User: How does this starting minibinder sit on its target, an acyl-CoA thioesterase from Marinifilaceae?

Target: MEFNHKKKIQIRFGDIDLMGHVNNGIQLSYLDLARMDYFEQVFGQVIKWSDSALIVAHLEIDYLSSITLKDKIEVHTKIYKIGNKSVGLFQNIVDVVTGEIKTKTSQVMVAYDQKLGGSMPVPETLKIRIREFEREVLIK

Starting binder: DFRFRIRIHLHRDRRITVTIEDADGNKYRAEFRPSAGDSRRDFRRALSKNFDGRFADVIDVFYDFLFLRFLR

The predicted pose of the binder on its target:
Amino acid sequence: MEFNHKKKIQIRFGDIDLMGHVNNGIQLSYLDLARMDYFEQVFGQVIKWSDSALIVAHLEIDYLSSITLKDKIEVHTKIYKIGNKSVGLFQNIVDVVTGEIKTKTSQVMVAYDQKLGGSMPVPETLKIRIREFEREVLIK
Amino acid sequence: DFRFRIRIHLHRDRRITVTIEDADGNKYRAEFRPSAGDSRRDFRRALSKNFDGRFADVIDVFYDFLFLRFLR
Repeated sequence: MEFNHKKKIQIRFGDIDLMGHVNNGIQLSYLDLARMDYFEQVFGQVIKWSDSALIVAHLEIDYLSSITLKDKIEVHTKIYKIGNKSVGLFQNIVDVVTGEIKTKTSQVMVAYDQKLGGSMPVPETLKIRIREFEREVLIK
Repeated sequence: DFRFRIRIHLHRDRRITVTIEDADGNKYRAEFRPSAGDSRRDFRRALSKNFDGRFADVIDVFYDFLFLRFLR
């Protein structure tokens, strides 16, 4: 799988637990930061919640190996699938020196209309931006 | 192989299912429906009895990650 978006993560001393590893919850914060950066790059600006909102409805995380303070890591992010009301997203935390995937994730994000309180079709403007950035995306 | 694996699903009826599997094959599952006014402490309490203490920090971030504050 090839990724077009890679975000370098600065590991801080406060991220490390007593076992010498990056806290598993803090790893989710790295994913969140990278996903926000991905959306800014792909969609061009912060999306208003009432207009075009994506919420995480499904998350799978495999913690494969521990991350230490001396590791150099990136988060790799890709939307790989566009459905009618949802998008599929991969995010991996990767050791940049070895290429090892330390943490592997997949997510389903649902387009949500906050005023009506329900799911909605993914706006066409977002689909166009995704296809421009991710030319191999699966469309269903 | 994995050290541990987490699966989280937000159902259409607002139930949240969380499954954790460790490297030894032990599986832990919790299910709950957040309501208006639930705090981070309420979320942690609902999940903690099914998970050992080593996942407490992940449970905290799941609250923020899952947009529970967007559902209030």

Reply: Every structure and outcome here is computed, and none has been tested in the laboratory. The binder's first strand pairs with a target strand through backbone hydrogen bonds to target Ala57, Leu59, Ile61 and Tyr63. Along it, binder Arg5 and Arg7 form salt bridges with an acidic patch, target Glu60 and Asp62. The binder's second helix lies alongside, setting Val61 and Phe62 against target Leu28, and Phe65 against target Arg35, Val56 and Leu59. This design is the first incumbent, the one a new design has to beat.

User: What happens with the binder swaps p.Ile8Met, p.Leu10Lys and p.Val61Ile?

Reply: Together they are predicted to be neutral, so the incumbent stays. On the binder's strand, Met8 and Lys10 keep the backbone pairing and also reach target Val56. Binder residue 61 trades target Leu28 for Ile26. The pose shifts and some older packing disappears, so gains and losses may cancel.

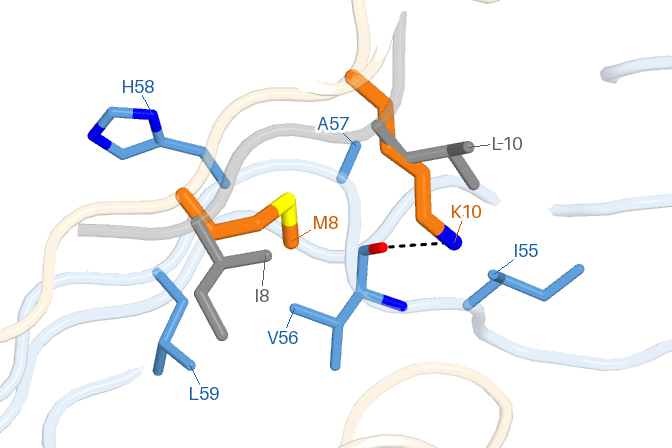
The swaps p.Ile8Met and p.Leu10Lys, with old side chains gray, new ones orange and target Ile55 to Leu59 blue. Here and below, any dashes link polar atoms that lie close in one sampled model; the discussion ignores those that don't recur across predictions.

User: And p.Arg5Val, on the strand?

Reply: That design scores far below the incumbent. Valine still touches target Asp62 but has no charge for the salt bridge. Nearby, binder Arg3 loses its hydrogen bonds to target Tyr63 and Ser66, suggesting that the bridge helps hold this end of the strand down.

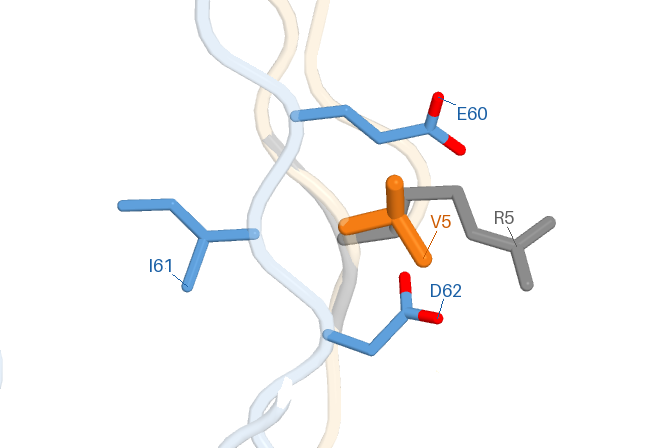
The swap p.Arg5Val beside target Glu60, Ile61 and Asp62.

User: How about p.Arg3Val, p.Phe65Tyr and p.Phe67Asn?

Reply: The design scores level with the incumbent and is set aside. Binder Tyr65 packs more widely than phenylalanine and hydrogen-bonds to target Arg35 and Gln107. Perhaps offsetting this, binder Val3 keeps only the backbone bond to target Tyr63, and polar Asn67 in the binder's tail largely lets go of target Ile55.

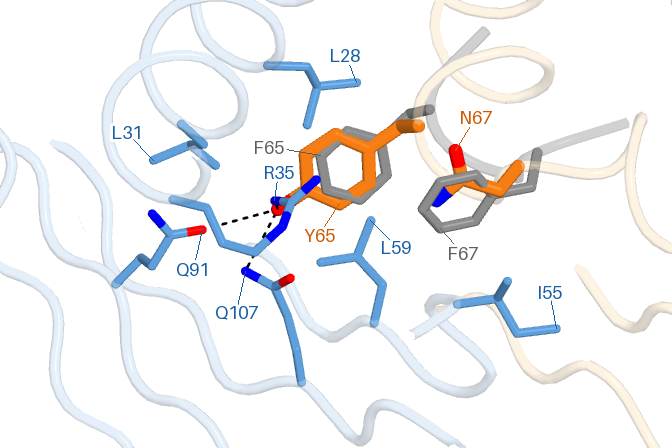
The swaps p.Phe65Tyr and p.Phe67Asn with target residues including Arg35, Ile55 and Gln107.

User: What does p.Ile6Phe do?

Reply: It is predicted to be neutral and is not kept. Like isoleucine, the new strand residue pairs with target Ile61 and rests against target Tyr63, so the larger ring finds no new partner.

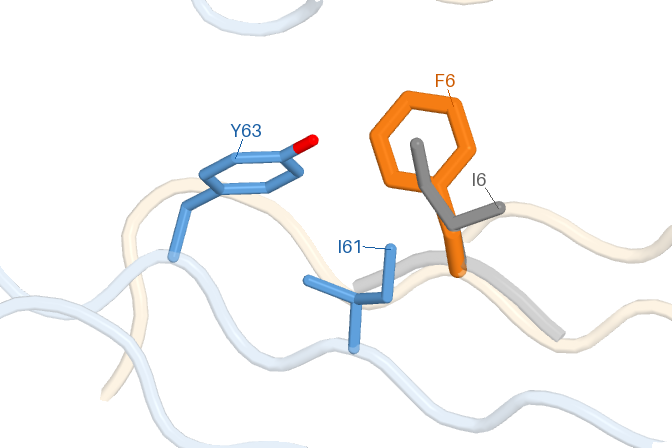
The swap p.Ile6Phe next to target Ile61 and Tyr63.

User: What about p.Asp1Ser, p.Ile6Val and p.Phe65Met?

Reply: The prediction is again neutral, leaving the incumbent in place. Binder residue 1 only grazes target Leu64 either way. Binder Val6 loses its packing with target Tyr63, and Met65 retains only target Leu59. New hydrogen bonds from binder Arg3 and Asp57 to target Asn24 may compensate.

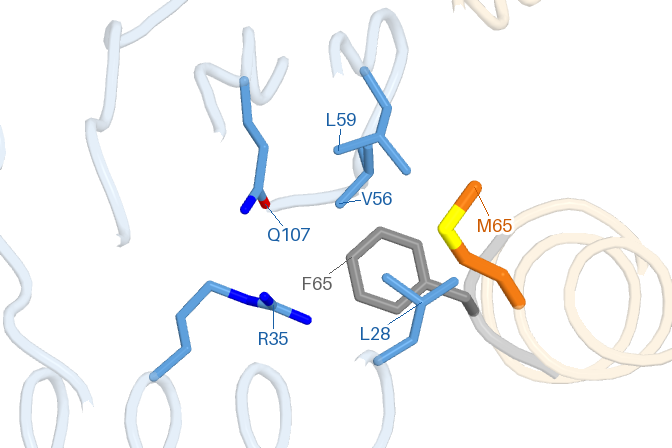
The swap p.Phe65Met among target Leu28, Arg35, Val56, Leu59 and Gln107.

User: How do p.Arg5Gln and p.Arg7Lys fare?

Reply: The pair is predicted to be deleterious. Binder Gln5 replaces the salt bridge to target Asp62 with a hydrogen bond. Binder Lys7, though still positive, touches target Glu60 without bridging to it or to Asp62. Lost charge pairing is a plausible cause, but this design cannot divide the blame between the swaps.

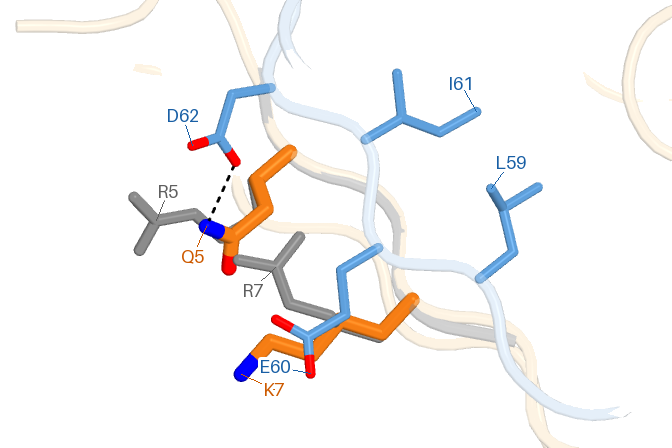
The swaps p.Arg5Gln and p.Arg7Lys opposite target Leu59 to Asp62.

User: And p.Phe65Tyr with p.Phe70Ala?

Reply: This scores about the same as the incumbent, which stays. Binder Tyr65 keeps phenylalanine's partners, adds target Leu28 and Asp32, and hydrogen-bonds to target Arg35. Binder residue 70, in the tail, hardly meets the target before or after. The extra contacts bring no evident advantage.

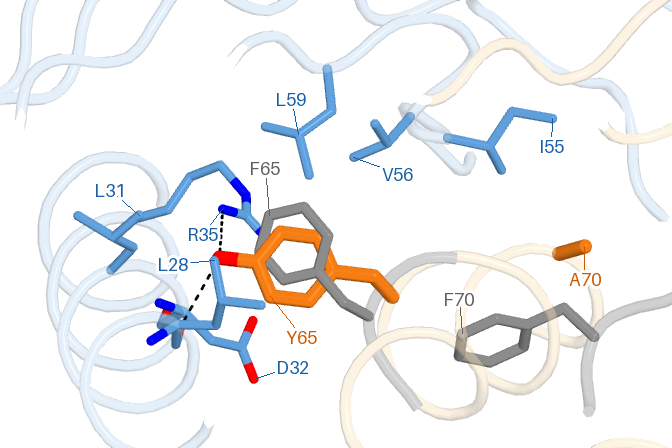
The swaps p.Phe65Tyr and p.Phe70Ala with target residues including Leu28, Asp32, Arg35 and Ile55.

User: What about p.Ser39Thr and p.Asp42Glu, in the binder's first helix?

Reply: They are predicted to be beneficial, and this design becomes the incumbent. Neither position has a lasting contact with the target, before or after. Elsewhere, binder Arg14 gains a hydrogen bond to target Tyr112, and binder Leu71 settles against target Ile55. The effect may be indirect, as the contacts do not explain how these conservative swaps help.

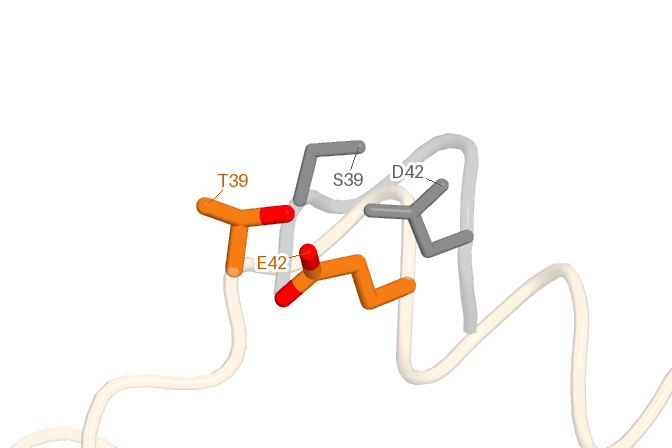
The swaps p.Ser39Thr and p.Asp42Glu, with no target residue near enough to draw.

User: On that background, what do p.Leu10Phe and p.Leu66Phe do?

Reply: The design scores below the incumbent. Binder Phe10 keeps its pairing with target Ala57 and adds Val56, but on the second helix Phe66 loses leucine's contact with that same valine. Binder Phe65 also parts from target Leu31 and Arg35. The added rings may be too bulky for this corner.

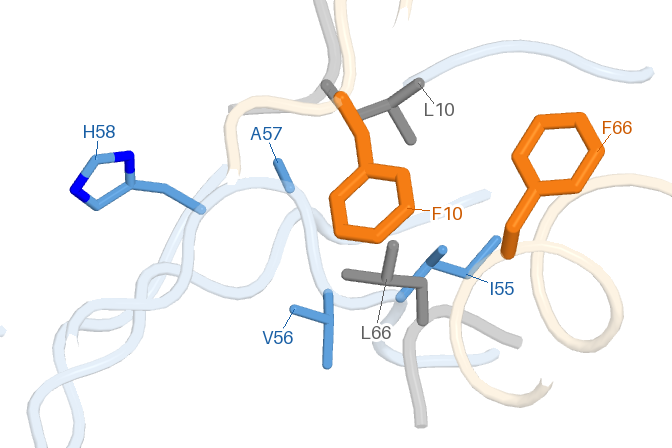
The swaps p.Leu10Phe and p.Leu66Phe around target Ile55 to His58.

User: How about p.Phe2Leu and p.Ile8Val?

Reply: That combination is predicted to be deleterious. Binder Leu2 gains packing with target Asp62 and Leu64, but the shorter Val8 keeps only its backbone pairing with target Leu59, losing the packing there and the bond to target His58. Binder Arg7 also loses its salt bridge to target Asp62, so the strand may sit less snugly.

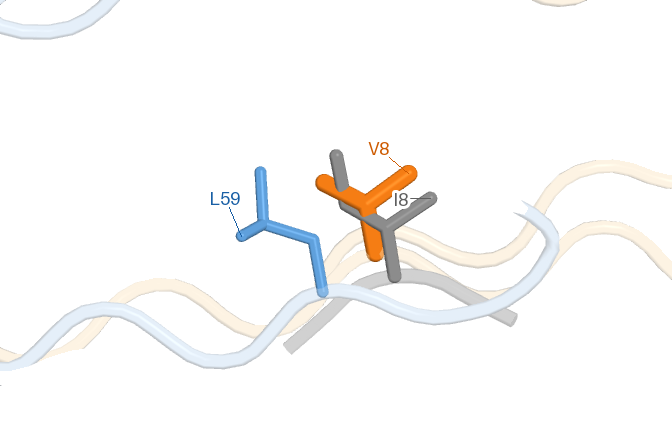
The swap p.Ile8Val beside target Leu59.

User: What comes of p.Ile8Asn, p.Val61Ile and p.Leu66Met?

Reply: The design scores far below the incumbent. It cannot be placed reliably on the target, so its contacts are unknown. The old residues lay against target Leu59, Leu28 and Val56, all hydrophobic. Putting polar asparagine against Leu59 could be costly, although the other swaps may contribute.

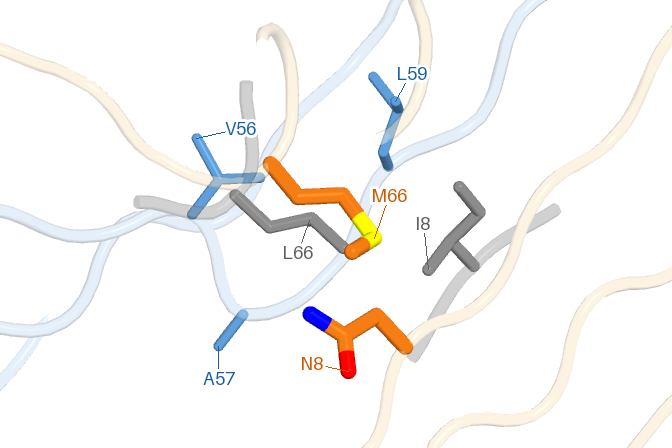
The swaps p.Ile8Asn and p.Leu66Met, laid onto the earlier design's pose, near target Val56, Ala57 and Leu59.

User: And p.Phe62Tyr with p.Leu71Ile?

Reply: These are predicted to be neutral and are not carried forward. Binder Tyr62 stays on target Leu28 and adds a hydrogen bond to target Tyr63. In the binder's tail, residue 71 moves from target Ile55 and Tyr112 to Lys48 and Trp49, while binder Arg14 loses its bond to Tyr112. It looks like an even exchange.

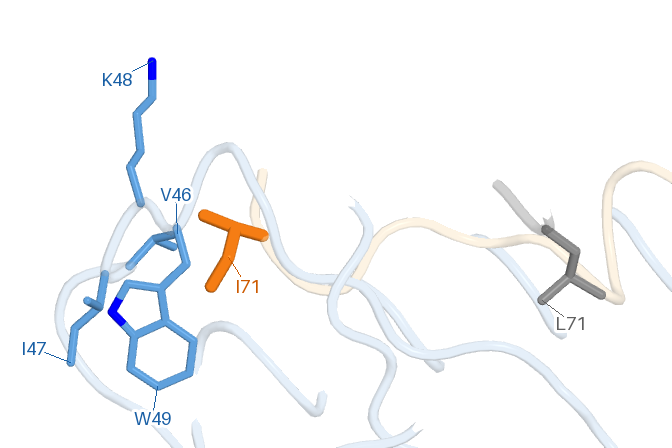
The swap p.Leu71Ile near target Val46 to Trp49, with the old binder laid onto the new pose.

User: What happens with p.Ile6Val, p.Arg7Lys and p.Val61Tyr?

Reply: This design scores above the incumbent and replaces it, carrying all three swaps forward. Binder Tyr61 lies on target Gly25 and Ile26, where valine met Gly25 and Leu28. Glycine leaves an open patch of helix that may suit a flat ring. Binder Val6 gives up packing with target Tyr63 and Lys7 gives up arginine's salt bridges, while binder Arg3 gains a hydrogen bond to target Asn24. No single swap can be credited, but the bridges from position 7 appear dispensable here.

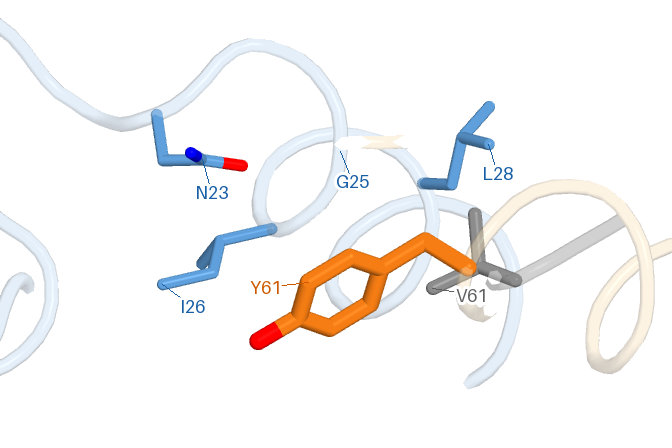
The swap p.Val61Tyr beside target Asn23, Gly25, Ile26 and Leu28.

User: What does p.Leu68Asn do in the binder's tail?

Reply: It is predicted to be deleterious. Neither side chain makes steady contact with the target, so there is no direct explanation. Packing shifts elsewhere, with binder Ile8 losing its side-on contact with target Leu59 and binder Val58 leaving target Gly25. The leucine may help support the binder's own shape.

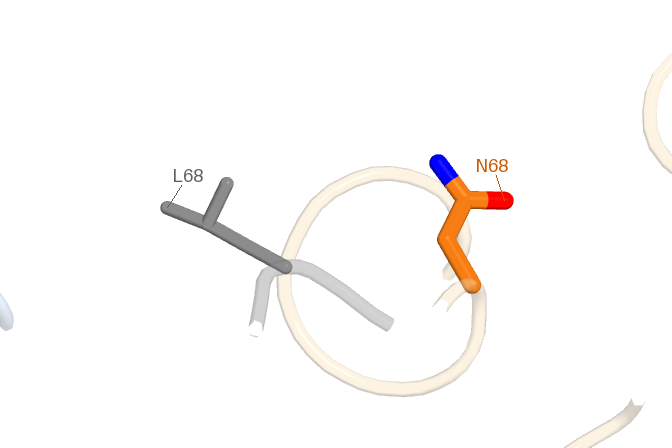
The swap p.Leu68Asn, with the old binder laid onto the new pose and no target residue close enough to show.

User: How do p.Val58Leu and p.Phe65Gly fare?

Reply: They score below the incumbent. Binder Phe65 fills a pocket lined by target Leu28, Leu31, Asp32, Arg35, Leu59 and Gln107, which glycine leaves nearly empty. Glycine also tends to destabilize helices. That is the likelier cause, though binder Leu58 also loses valine's contact with target Gly25.

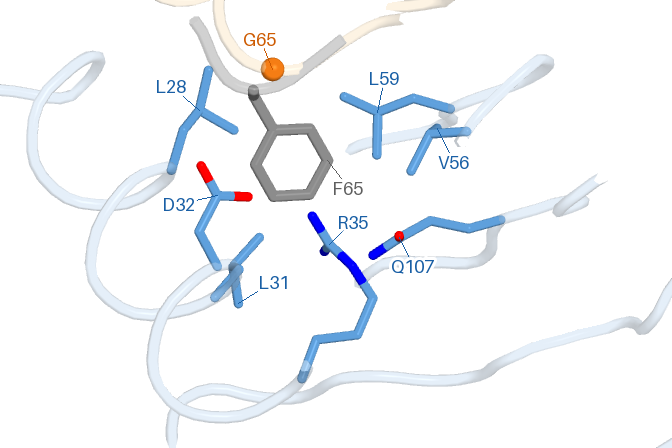
The swap p.Phe65Gly amid target residues including Leu28, Leu31, Arg35 and Leu59.

User: What about p.Arg3Asn and p.Leu68Ile?

Reply: The pair is predicted to be strongly deleterious. Binder Arg3 hydrogen-bonds to target Asn24, pairs with the backbone of target Tyr63 and lies along the following loop, whereas Asn3 merely brushes target Tyr63 and Leu64. Valine kept that backbone bond in a neutral design, so the pairing may matter more than arginine itself. Binder residue 68 stays off the interface, but its swap cannot be cleared, since a change there has already hurt on its own.

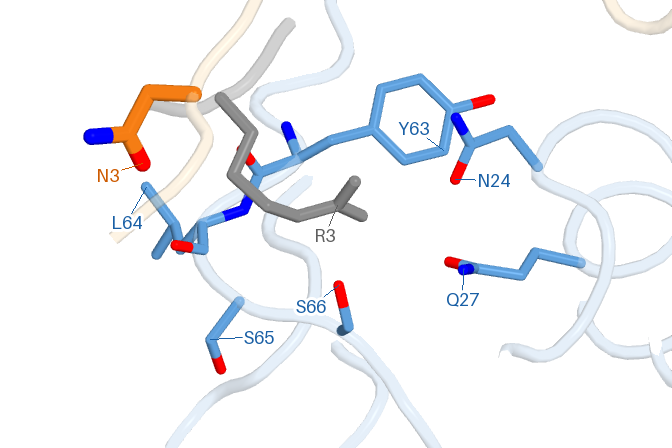
The swap p.Arg3Asn near target Asn24, Gln27 and Tyr63 to Ser66.

User: And p.Asp57Phe, on the second helix?

Reply: This swap is predicted to be beneficial and gives a new incumbent. Aspartate's hydrogen bond to target Asn23 gives way to a ring resting on target Asn24 and Tyr63. Binder Val6 and Phe62 both gain packing with target Ile61, although binder Val58 loses its contacts. Covering the target's aromatic side chain is probably worth more than a polar bond that competes with water.

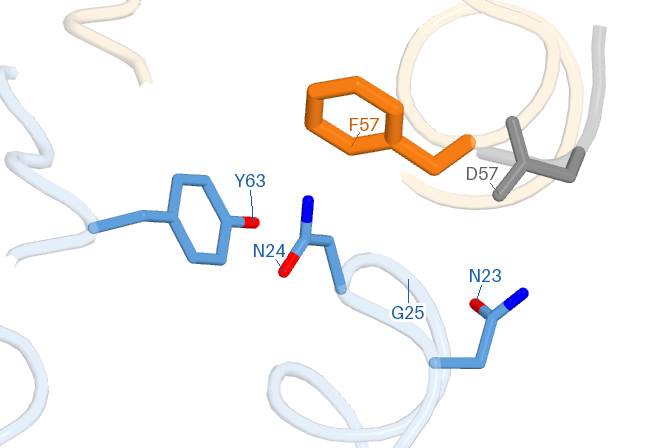
The swap p.Asp57Phe beside target Asn23, Asn24, Gly25 and Tyr63.

User: How about p.Asp1Gly with p.Arg5Val?

Reply: The design scores below the incumbent. Binder Asp1 has little contact to lose, but Val5 again forfeits the salt bridge to target Asp62. Binder Arg3 takes over that bridge and loses its bonds to target Asn24 and Tyr63. This echoes p.Arg5Val alone and suggests that Arg5 helps keep Arg3 in place.

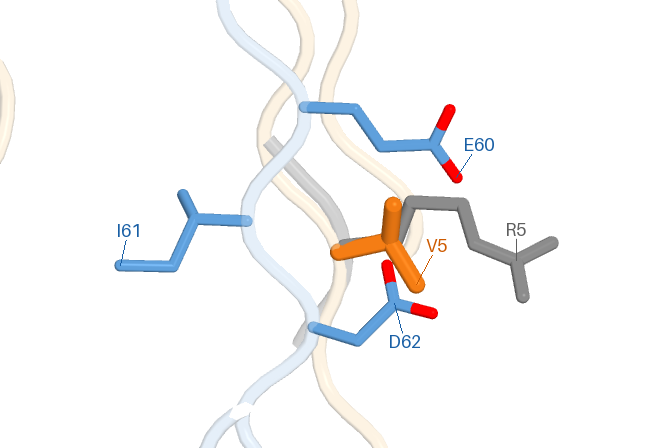
The swap p.Arg5Val opposite target Glu60, Ile61 and Asp62.

User: What does p.His9Glu do?

Reply: It scores far below the incumbent. On the binder's strand, Glu9 still touches and hydrogen-bonds to target His58, but loses histidine's bond to the backbone of target Ala57. Binder Phe70 also leaves target Lys48. A charged glutamate side chain cannot donate a hydrogen bond, and it may be repelled by a target strand that already carries Glu60 and Asp62.

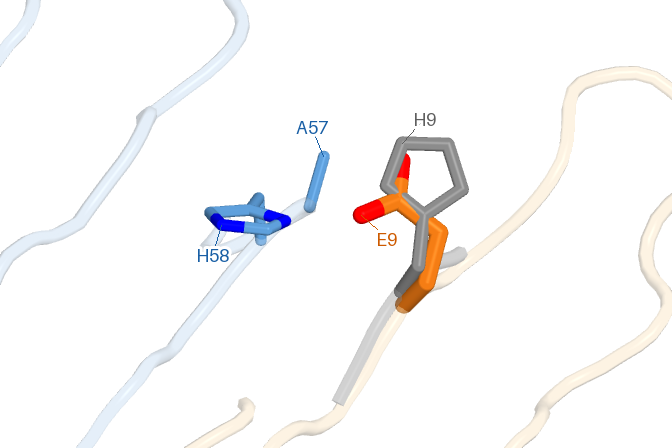
The swap p.His9Glu next to target Ala57 and His58.

User: Where does that leave the incumbent?

Reply: The best design overall carries p.Ile6Val, p.Arg7Lys, p.Ser39Thr, p.Asp42Glu, p.Asp57Phe and p.Val61Tyr. It scores far above the start, and its interface is predicted with confidence.

Final binder: DFRFRVKIHLHRDRRITVTIEDADGNKYRAEFRPSAGDTRREFRRALSKNFDGRFAFVIDYFYDFLFLRFLR

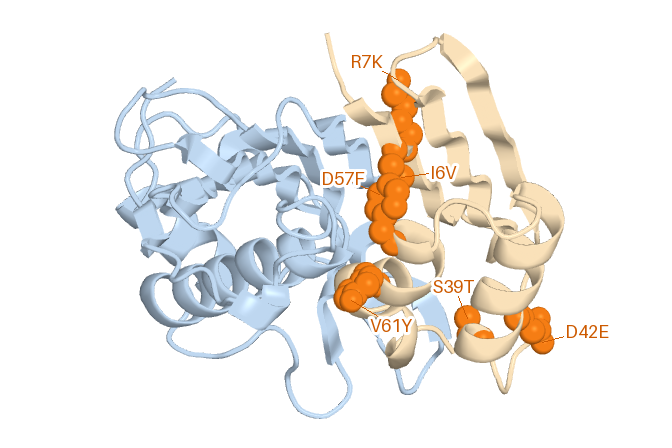
The whole final complex, with the target pale blue, the binder pale orange and side chains that differ from the start as orange spheres.

User: What does this target want from a binder?

Reply: The predictions favor a strand, binder residues 3 to 10, paired along target Ala57 to Tyr63. They favor a residue at position 3 that keeps its backbone bond to target Tyr63, positive Arg5 opposite target Asp62, and His9 beside target Ala57 and His58. Binder position 8 seems to suit a sizeable hydrophobic side chain such as isoleucine or methionine. Position 6 accepts several hydrophobic sizes, and position 7 can be lysine in a design that retains Arg5.

Beside the strand, they favor an aromatic helix face: binder Phe57 on target Asn24 and Tyr63, Tyr61 over target Gly25 and Ile26, Phe62 on target Leu28, and Phe65 in the pocket between target Arg35 and Leu59. Tyrosine and methionine at position 65 appear tolerable.

They disfavor removing the charge at binder position 5, placing glutamate at 9, or putting asparagine at 68, even though that residue lies off the interface. With less certainty, because the swaps come in combinations, they also argue against asparagine at 3, a smaller or polar residue at 8, glycine at 65, and added rings at 10 and 66.